# Minibinder design against a Flavobacterium DUF4468 protein

The target is a DUF4468 domain-containing protein from Flavobacterium, and the sequence used may be one domain of it. Its site is a surface of β-strands and neighboring loops that mixes hydrophobic, aromatic and charged side chains. The binder has 64 residues and meets this site with two helices.

Target sequence: MRIVLFCFFFFSLFTFSQEKKVVDLLNKQLMKEIKKFSDEDSLKIIQPFHVDESKKLVLEVEKYNSYSEQWEVIKAEVPLDKISGFIRDINVIFETEYNDVSETITTYNEKRELLTTNTRNTNMFFTQISKENNIKSFRNAVLKAFKRAGFSINSEFWAN

Starting binder: MEEKKEKKLKTIYLSLRILLHDIDRLIATNGGKLDEEMLEMILKMVEDFMEKIEEIIKELEEEE

All structures and changes in binding here come from computation, not experiment. Each design is built on and compared with the baseline, the best design up to that point. Replacements are always in the binder.

## 1. Design with p.Arg17Met

In helix 1 of the binder, Arg17 forms a salt bridge with target Glu95. The replacement p.Arg17Met is predicted to diminish binding, and the baseline stays. The new design cannot be placed on the target with confidence, so its contacts are unknown. Methionine is long but uncharged, and losing the partner for Glu95 is a plausible cause.

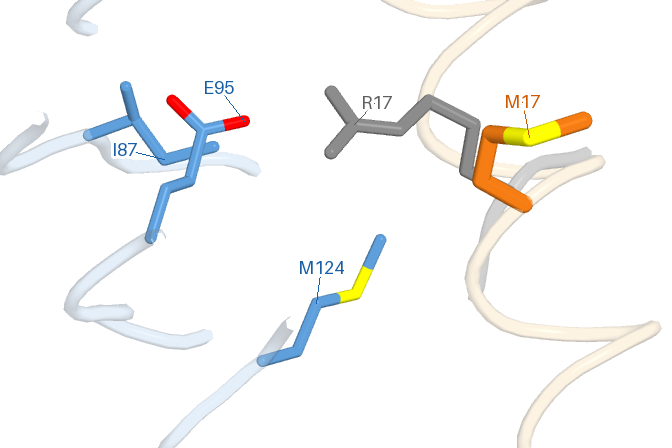
Close-up of p.Arg17Met near target Ile87, Glu95 and Met124, with the old side chain in gray, the new one in orange and target residues in blue. Only one of the repeated predictions is pictured each time, with dashes for its possible hydrogen bonds; the description keeps to bonds found in a majority of the models.

## 2. Design with p.Thr11Ser

Binder Thr11, in helix 1, only grazes target Asp89 and Phe157. With p.Thr11Ser, predicted binding is improved, and this design becomes the baseline. Ser11 hydrogen-bonds to Asp89, while binder Ser15 gives up its own bond to that residue. Removing threonine's methyl group may let the hydroxyl turn toward the carboxylate more easily.

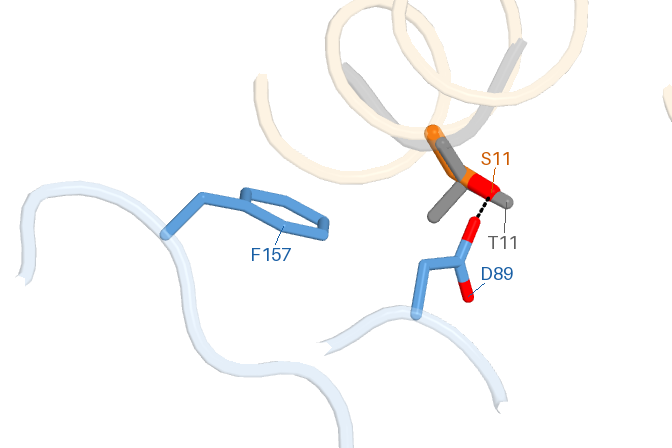
Close-up of p.Thr11Ser with target Asp89 and Phe157.

## 3. Design with p.Lys7Asn

The replacement p.Lys7Asn shortens a helix 1 side chain that lies against target Phe157 and Ala159. It is predicted to be neutral and is not kept. Asn7 makes only a glancing contact with Phe157, which suggests that the lysine's packing contributes little.

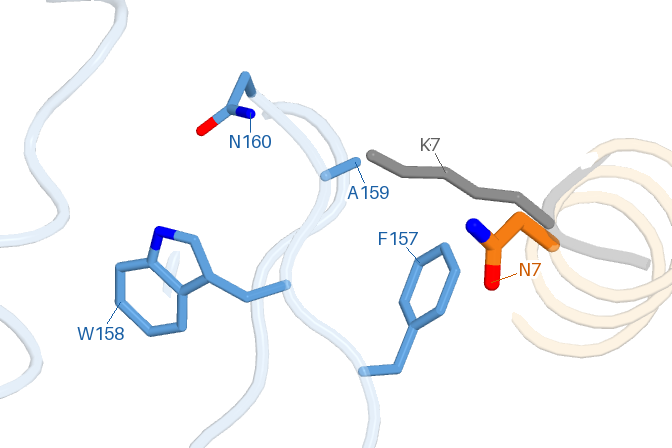
Close-up of p.Lys7Asn beside target Phe157, Trp158, Ala159 and Asn160.

## 4. Design with p.Asp48Glu

On helix 2, binder Asp48 rests against target Tyr67, a loop residue, and hydrogen-bonds to it. The replacement p.Asp48Glu is computed to be strongly unfavorable and is dropped. No reliable model of the complex emerges. Since the charge is unchanged, the extra methylene may carry the carboxylate out of position for Tyr67, though there are no contacts to confirm this.

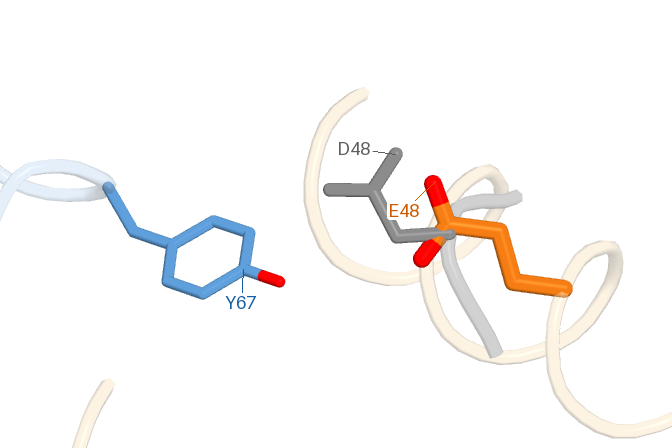
Close-up of p.Asp48Glu with target Tyr67.

## 5. Design with p.Asp24Glu and p.Thr29Ser

Both replacements fall in helix 1. Binder Asp24 lies against target Arg120 and forms a salt bridge with it, while Thr29 contacts target Ile105 and Thr107 and has a backbone hydrogen bond to Thr116. The design with p.Asp24Glu and p.Thr29Ser ranks lower, so neither is kept.

Glu24 retains the salt bridge and Ser29 the backbone bond, but both lose their packing, and binder His21 no longer lies against Arg120. A looser fit probably explains the result, although the two effects cannot be separated.

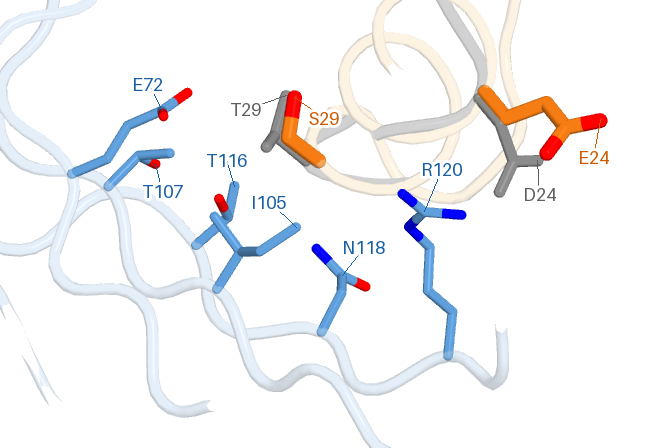
Close-up of p.Thr29Ser and p.Asp24Glu among target Ile105, Thr107, Thr116, Asn118 and Arg120.

## 6. Design with p.Ile56Arg

Binder Ile56, in helix 2, has no consistent contact with the target. The replacement p.Ile56Arg is predicted to boost binding greatly, and it enters the baseline.

Arg56 forms a salt bridge with target Asp89, lies along Ile90 and hydrogen-bonds to the backbone of Asn160. Arginine's reach and positive charge appear well suited to this acidic spot. Helix 1 also adjusts: Ser11 gains contact with target Phe157 and Arg17 with Met124, while Leu14 loses contact with Phe157 and His21 its packing against Arg120.

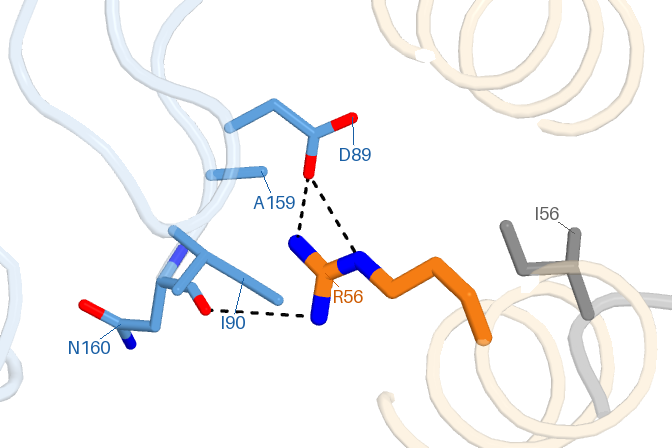
Close-up of p.Ile56Arg with target Asp89, Ile90, Ala159 and Asn160, with the old binder laid onto the new pose.

## 7. Design with p.His21Leu and p.Arg56Gly

Binder His21, in helix 1, hydrogen-bonds to target Glu103 and sits against Thr122, Met124 and Phe126. Arg56 engages target Asp89, Ile90 and Asn160. Together, p.His21Leu and p.Arg56Gly are predicted to be highly deleterious, and the baseline stands.

Leu21 keeps the Met124 contact and makes a backbone hydrogen bond to Arg120, while Gly56 has no lasting contact. Binder Ala28 and Thr29 also lose their backbone bonds to target Asn118 and Thr116. Given the gain that came with Arg56, its removal likely accounts for much of the drop, leaving the effect of leucine uncertain.

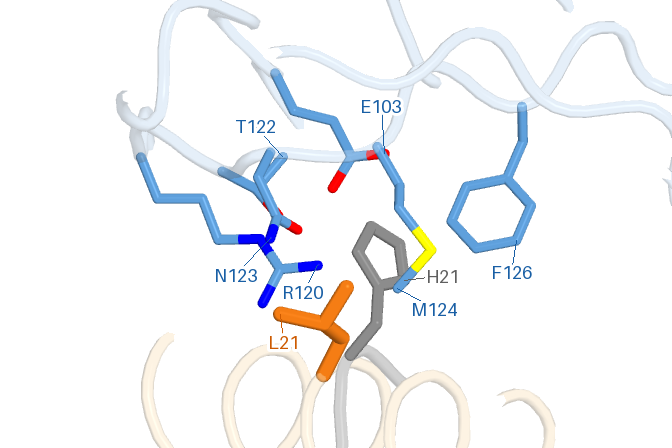
Close-up of p.His21Leu with target Glu103, Arg120, Thr122, Met124 and Phe126.

## 8. Design with p.Arg25Ser and p.Arg56Tyr

This design combines p.Arg25Ser in helix 1 with p.Arg56Tyr in helix 2. Binder Arg25 contacts target Ile74 and Ile105 and forms a salt bridge with Glu103, but lies close to the like charge of Arg120. Arg56 pairs with target Asp89 and reaches Ile90 and Asn160. Predicted binding is sharply reduced, and both replacements are discarded.

Ser25 only brushes Ile105 and Arg120, Tyr56 finds no stable partner, and binder Ile18 loses contact with target Met124. Either lost salt bridge could contribute. Bulk alone does not seem to reproduce what arginine does at position 56.

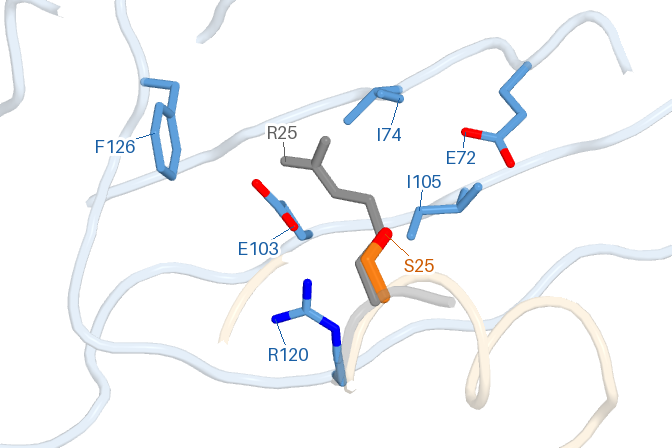
Close-up of p.Arg25Ser with target Glu72, Ile74, Glu103, Ile105 and Arg120.

## 9. Design with p.His21Gln

The replacement p.His21Gln changes the binder residue that bonds to target Glu103 and contacts Thr122, Met124 and Phe126. Predicted binding is essentially unchanged, so His21 stays. Gln21 hydrogen-bonds to Arg120 and Thr122 instead and still lies against Met124 and Phe126. A polar side chain of similar size can apparently trade hydrogen-bond partners here while covering the same hydrophobic patch.

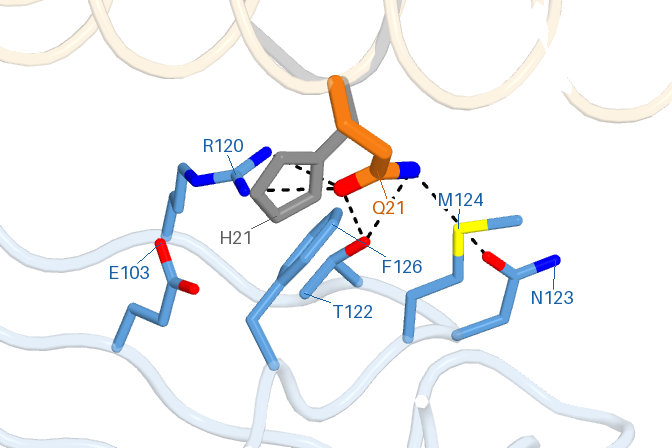
Close-up of p.His21Gln with target Glu103, Arg120, Thr122, Met124 and Phe126.

## 10. Design with p.Ser11Asp and p.Lys44Arg

Binder Ser11 hydrogen-bonds to target Asp89 and touches Phe157, while Lys44, in helix 2, leans on target Tyr67. The design carrying p.Ser11Asp and p.Lys44Arg ranks far lower and is set aside.

Arg44 keeps the Tyr67 contact and adds a hydrogen bond to its backbone. Asp11 hardly meets Asp89, although binder Ser15 bonds to it again, and Arg56 loses target Ile90 and Asn160. Repulsion between Asp11 and Asp89 is the likelier cause, but neither replacement is tested alone.

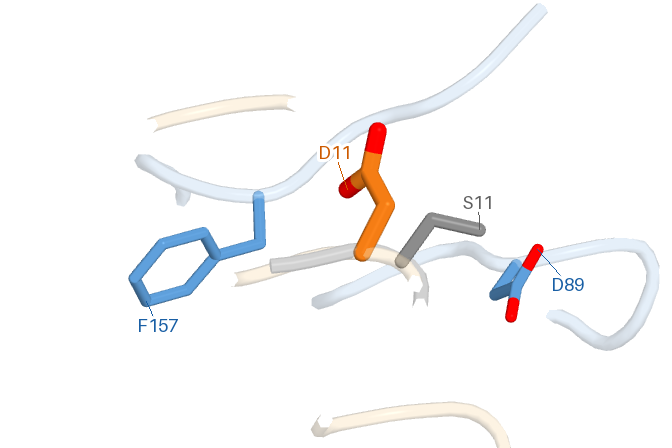
Close-up of p.Ser11Asp with target Asp89 and Phe157.

## 11. Design with p.Leu14Gln and p.Asp24Tyr

In helix 1, binder Leu14 nestles against target Ile87 and Asp89, and Asp24 pairs with target Arg120. The combination of p.Leu14Gln and p.Asp24Tyr is computed to be very unfavorable, leaving the baseline as it is. The modelled placement is too uncertain to yield contacts. Glutamine makes a hydrophobic contact polar and tyrosine removes a charge pair, so either or both could be responsible.

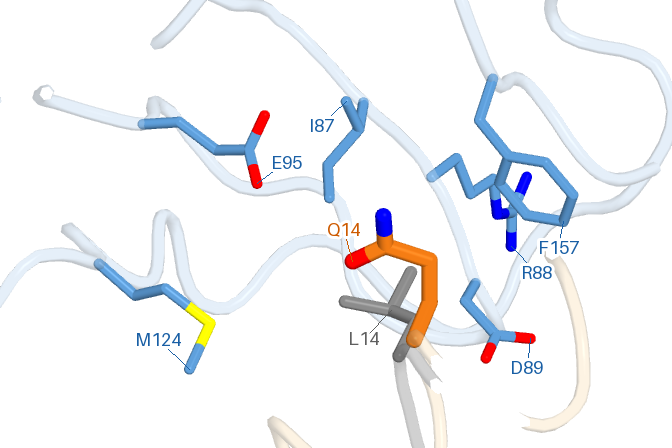
Close-up of p.Leu14Gln with target Ile87, Asp89, Glu95, Met124 and Phe157.

## 12. Design with p.Ile18Val and p.Arg25Lys

Binder Ile18, in helix 1, contacts target Ile93, Met124 and Phe126. Arg25 touches target Ile74 and Ile105 and pairs with Glu103, close to the positive Arg120. The replacements p.Ile18Val and p.Arg25Lys are jointly predicted to be beneficial, and both join the baseline.

Val18 contacts only Phe126. Lys25 stays against Ile105, forms its salt bridge with Glu72 instead, and no longer shows the close approach of like charges with Arg120. Relief of that repulsion may explain the gain, but a contribution from the smaller valine cannot be excluded.

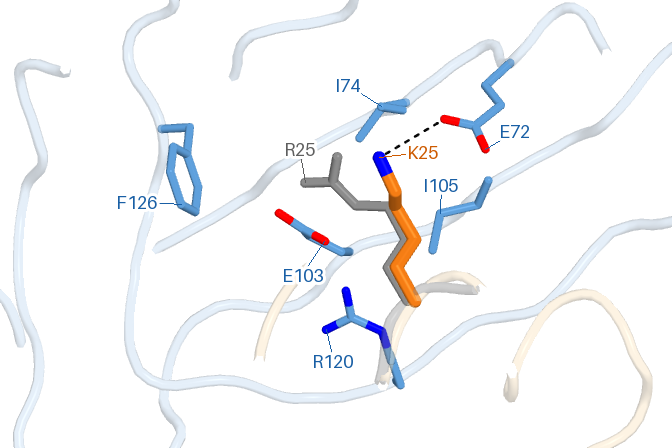
Close-up of p.Arg25Lys with target Glu72, Ile74, Glu103, Ile105 and Arg120.

## 13. Design with p.Leu26Val

Binder Leu26, in helix 1, makes only a faint contact with target Ser68. The design with p.Leu26Val ranks about level with the baseline and is not adopted. Val26 has no regular contact with the target, while binder His21 and Lys25 pick up contacts with target Arg120. Position 26 seems too peripheral for this small change to matter.

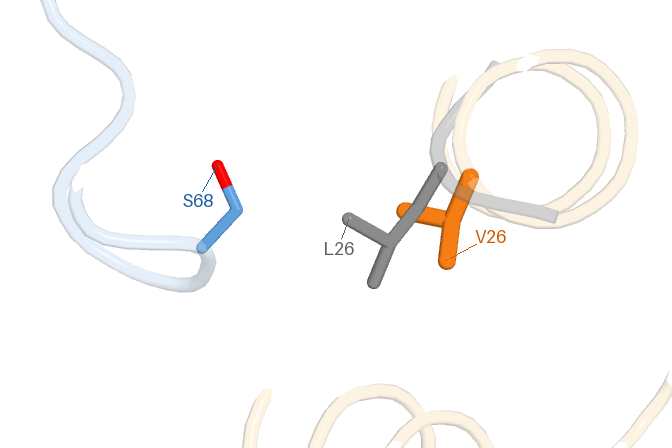
Close-up of p.Leu26Val with target Ser68.

## 14. Design with p.Leu14Gly

In the current baseline, binder Leu14 sits against target Ile87 and Phe157. The replacement p.Leu14Gly is predicted to diminish binding severely, so leucine remains. Gly14 merely skims target Asp89, and binder Arg56 loses contact with Ile90. Removing the side chain probably leaves a hydrophobic gap, and glycine may also destabilize helix 1.

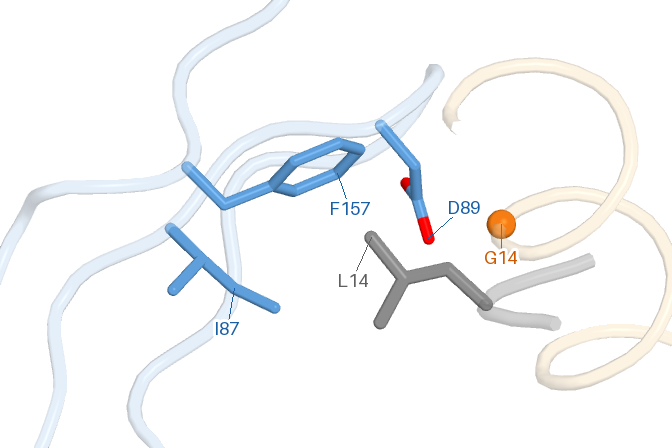
Close-up of p.Leu14Gly with target Ile87, Asp89 and Phe157.

## 15. Design with p.Lys7Arg and p.Ser11Asn

Binder Lys7 and Ser11 both touch target Phe157, and Ser11 also hydrogen-bonds to Asp89. With p.Lys7Arg and p.Ser11Asn, predicted binding is greatly reduced, and neither is carried forward.

Arg7 makes no sustained contact, and Asn11 only grazes Asp89, Phe157 and Ala159. Further away, binder Arg17 loses contact with target Met124, His21 with Glu103, and Arg56 with Ile90. Because position 7 tolerated asparagine, suspicion falls on position 11, where anything larger than serine may fit poorly. This pair alone cannot establish that.

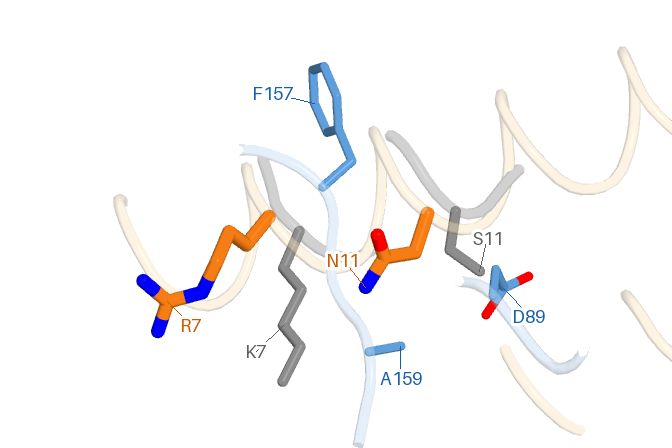
Close-up of p.Ser11Asn and p.Lys7Arg with target Asp89, Phe157 and Ala159.

## 16. Design with p.Leu14Phe

The replacement p.Leu14Phe puts an aromatic ring where binder Leu14 meets target Ile87 and Phe157. It is predicted to be neutral, and the baseline is retained. Phe14 touches the same residues, suggesting that this patch accepts a larger hydrophobic side chain without rewarding the extra bulk.

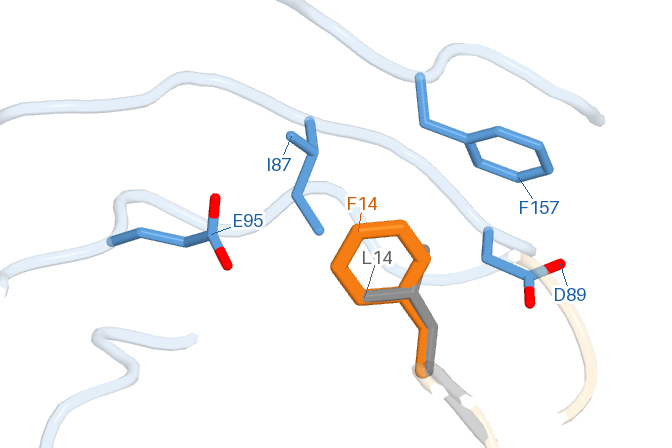
Close-up of p.Leu14Phe with target Ile87, Asp89, Glu95 and Phe157.

## The final design

The best overall is design 12, which carries p.Thr11Ser, p.Ile18Val, p.Arg25Lys and p.Ile56Arg. It ranks far higher than the starting binder, and its interface is predicted with confidence.

Final binder: MEEKKEKKLKSIYLSLRVLLHDIDKLIATNGGKLDEEMLEMILKMVEDFMEKIEERIKELEEEE

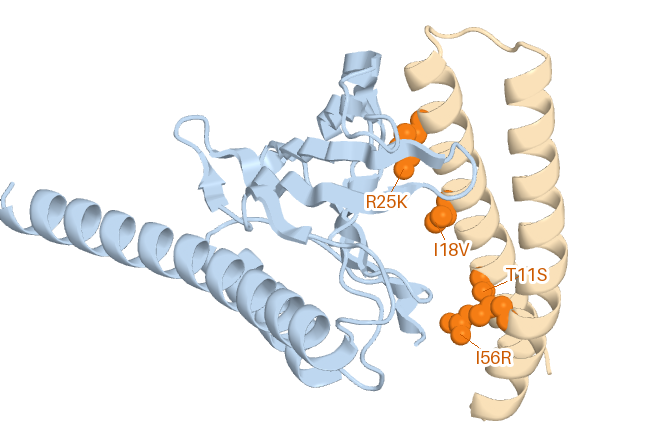
The whole final complex, with the target in pale blue, the binder in pale orange and the side chains that differ from the start as orange spheres.

## What this target wants from a binder

The predictions most clearly favor a binder that engages target Asp89, with a long, positive arginine at position 56 and a small serine hydroxyl at position 11. Next to these, position 14 needs a substantial hydrophobic side chain, leucine or phenylalanine, against target Ile87 and Phe157.

Along the rest of helix 1, the models favor complementary charges: binder Arg17 for target Glu95, Asp24 for Arg120, and Lys25 for Glu72, with lysine tested only alongside Val18. Binder Val18 and either histidine or glutamine at position 21 cover target Phe126, and Thr29 meets Ile105 and Thr107. On helix 2, Met41, Lys44, Met45 and Asp48 gather around target Tyr67, with the short aspartate strongly preferred to glutamate. Binder positions 7 and 26 tolerate the shorter side chains tried.

The predictions argue against glycine at position 14, methionine at 17 and a longer acid at 48. With less certainty, since the evidence comes from paired replacements, they also disfavor aspartate or asparagine at 11, loss of the charge at 24, 25 or 56, and the seemingly conservative combination of Glu24 and Ser29.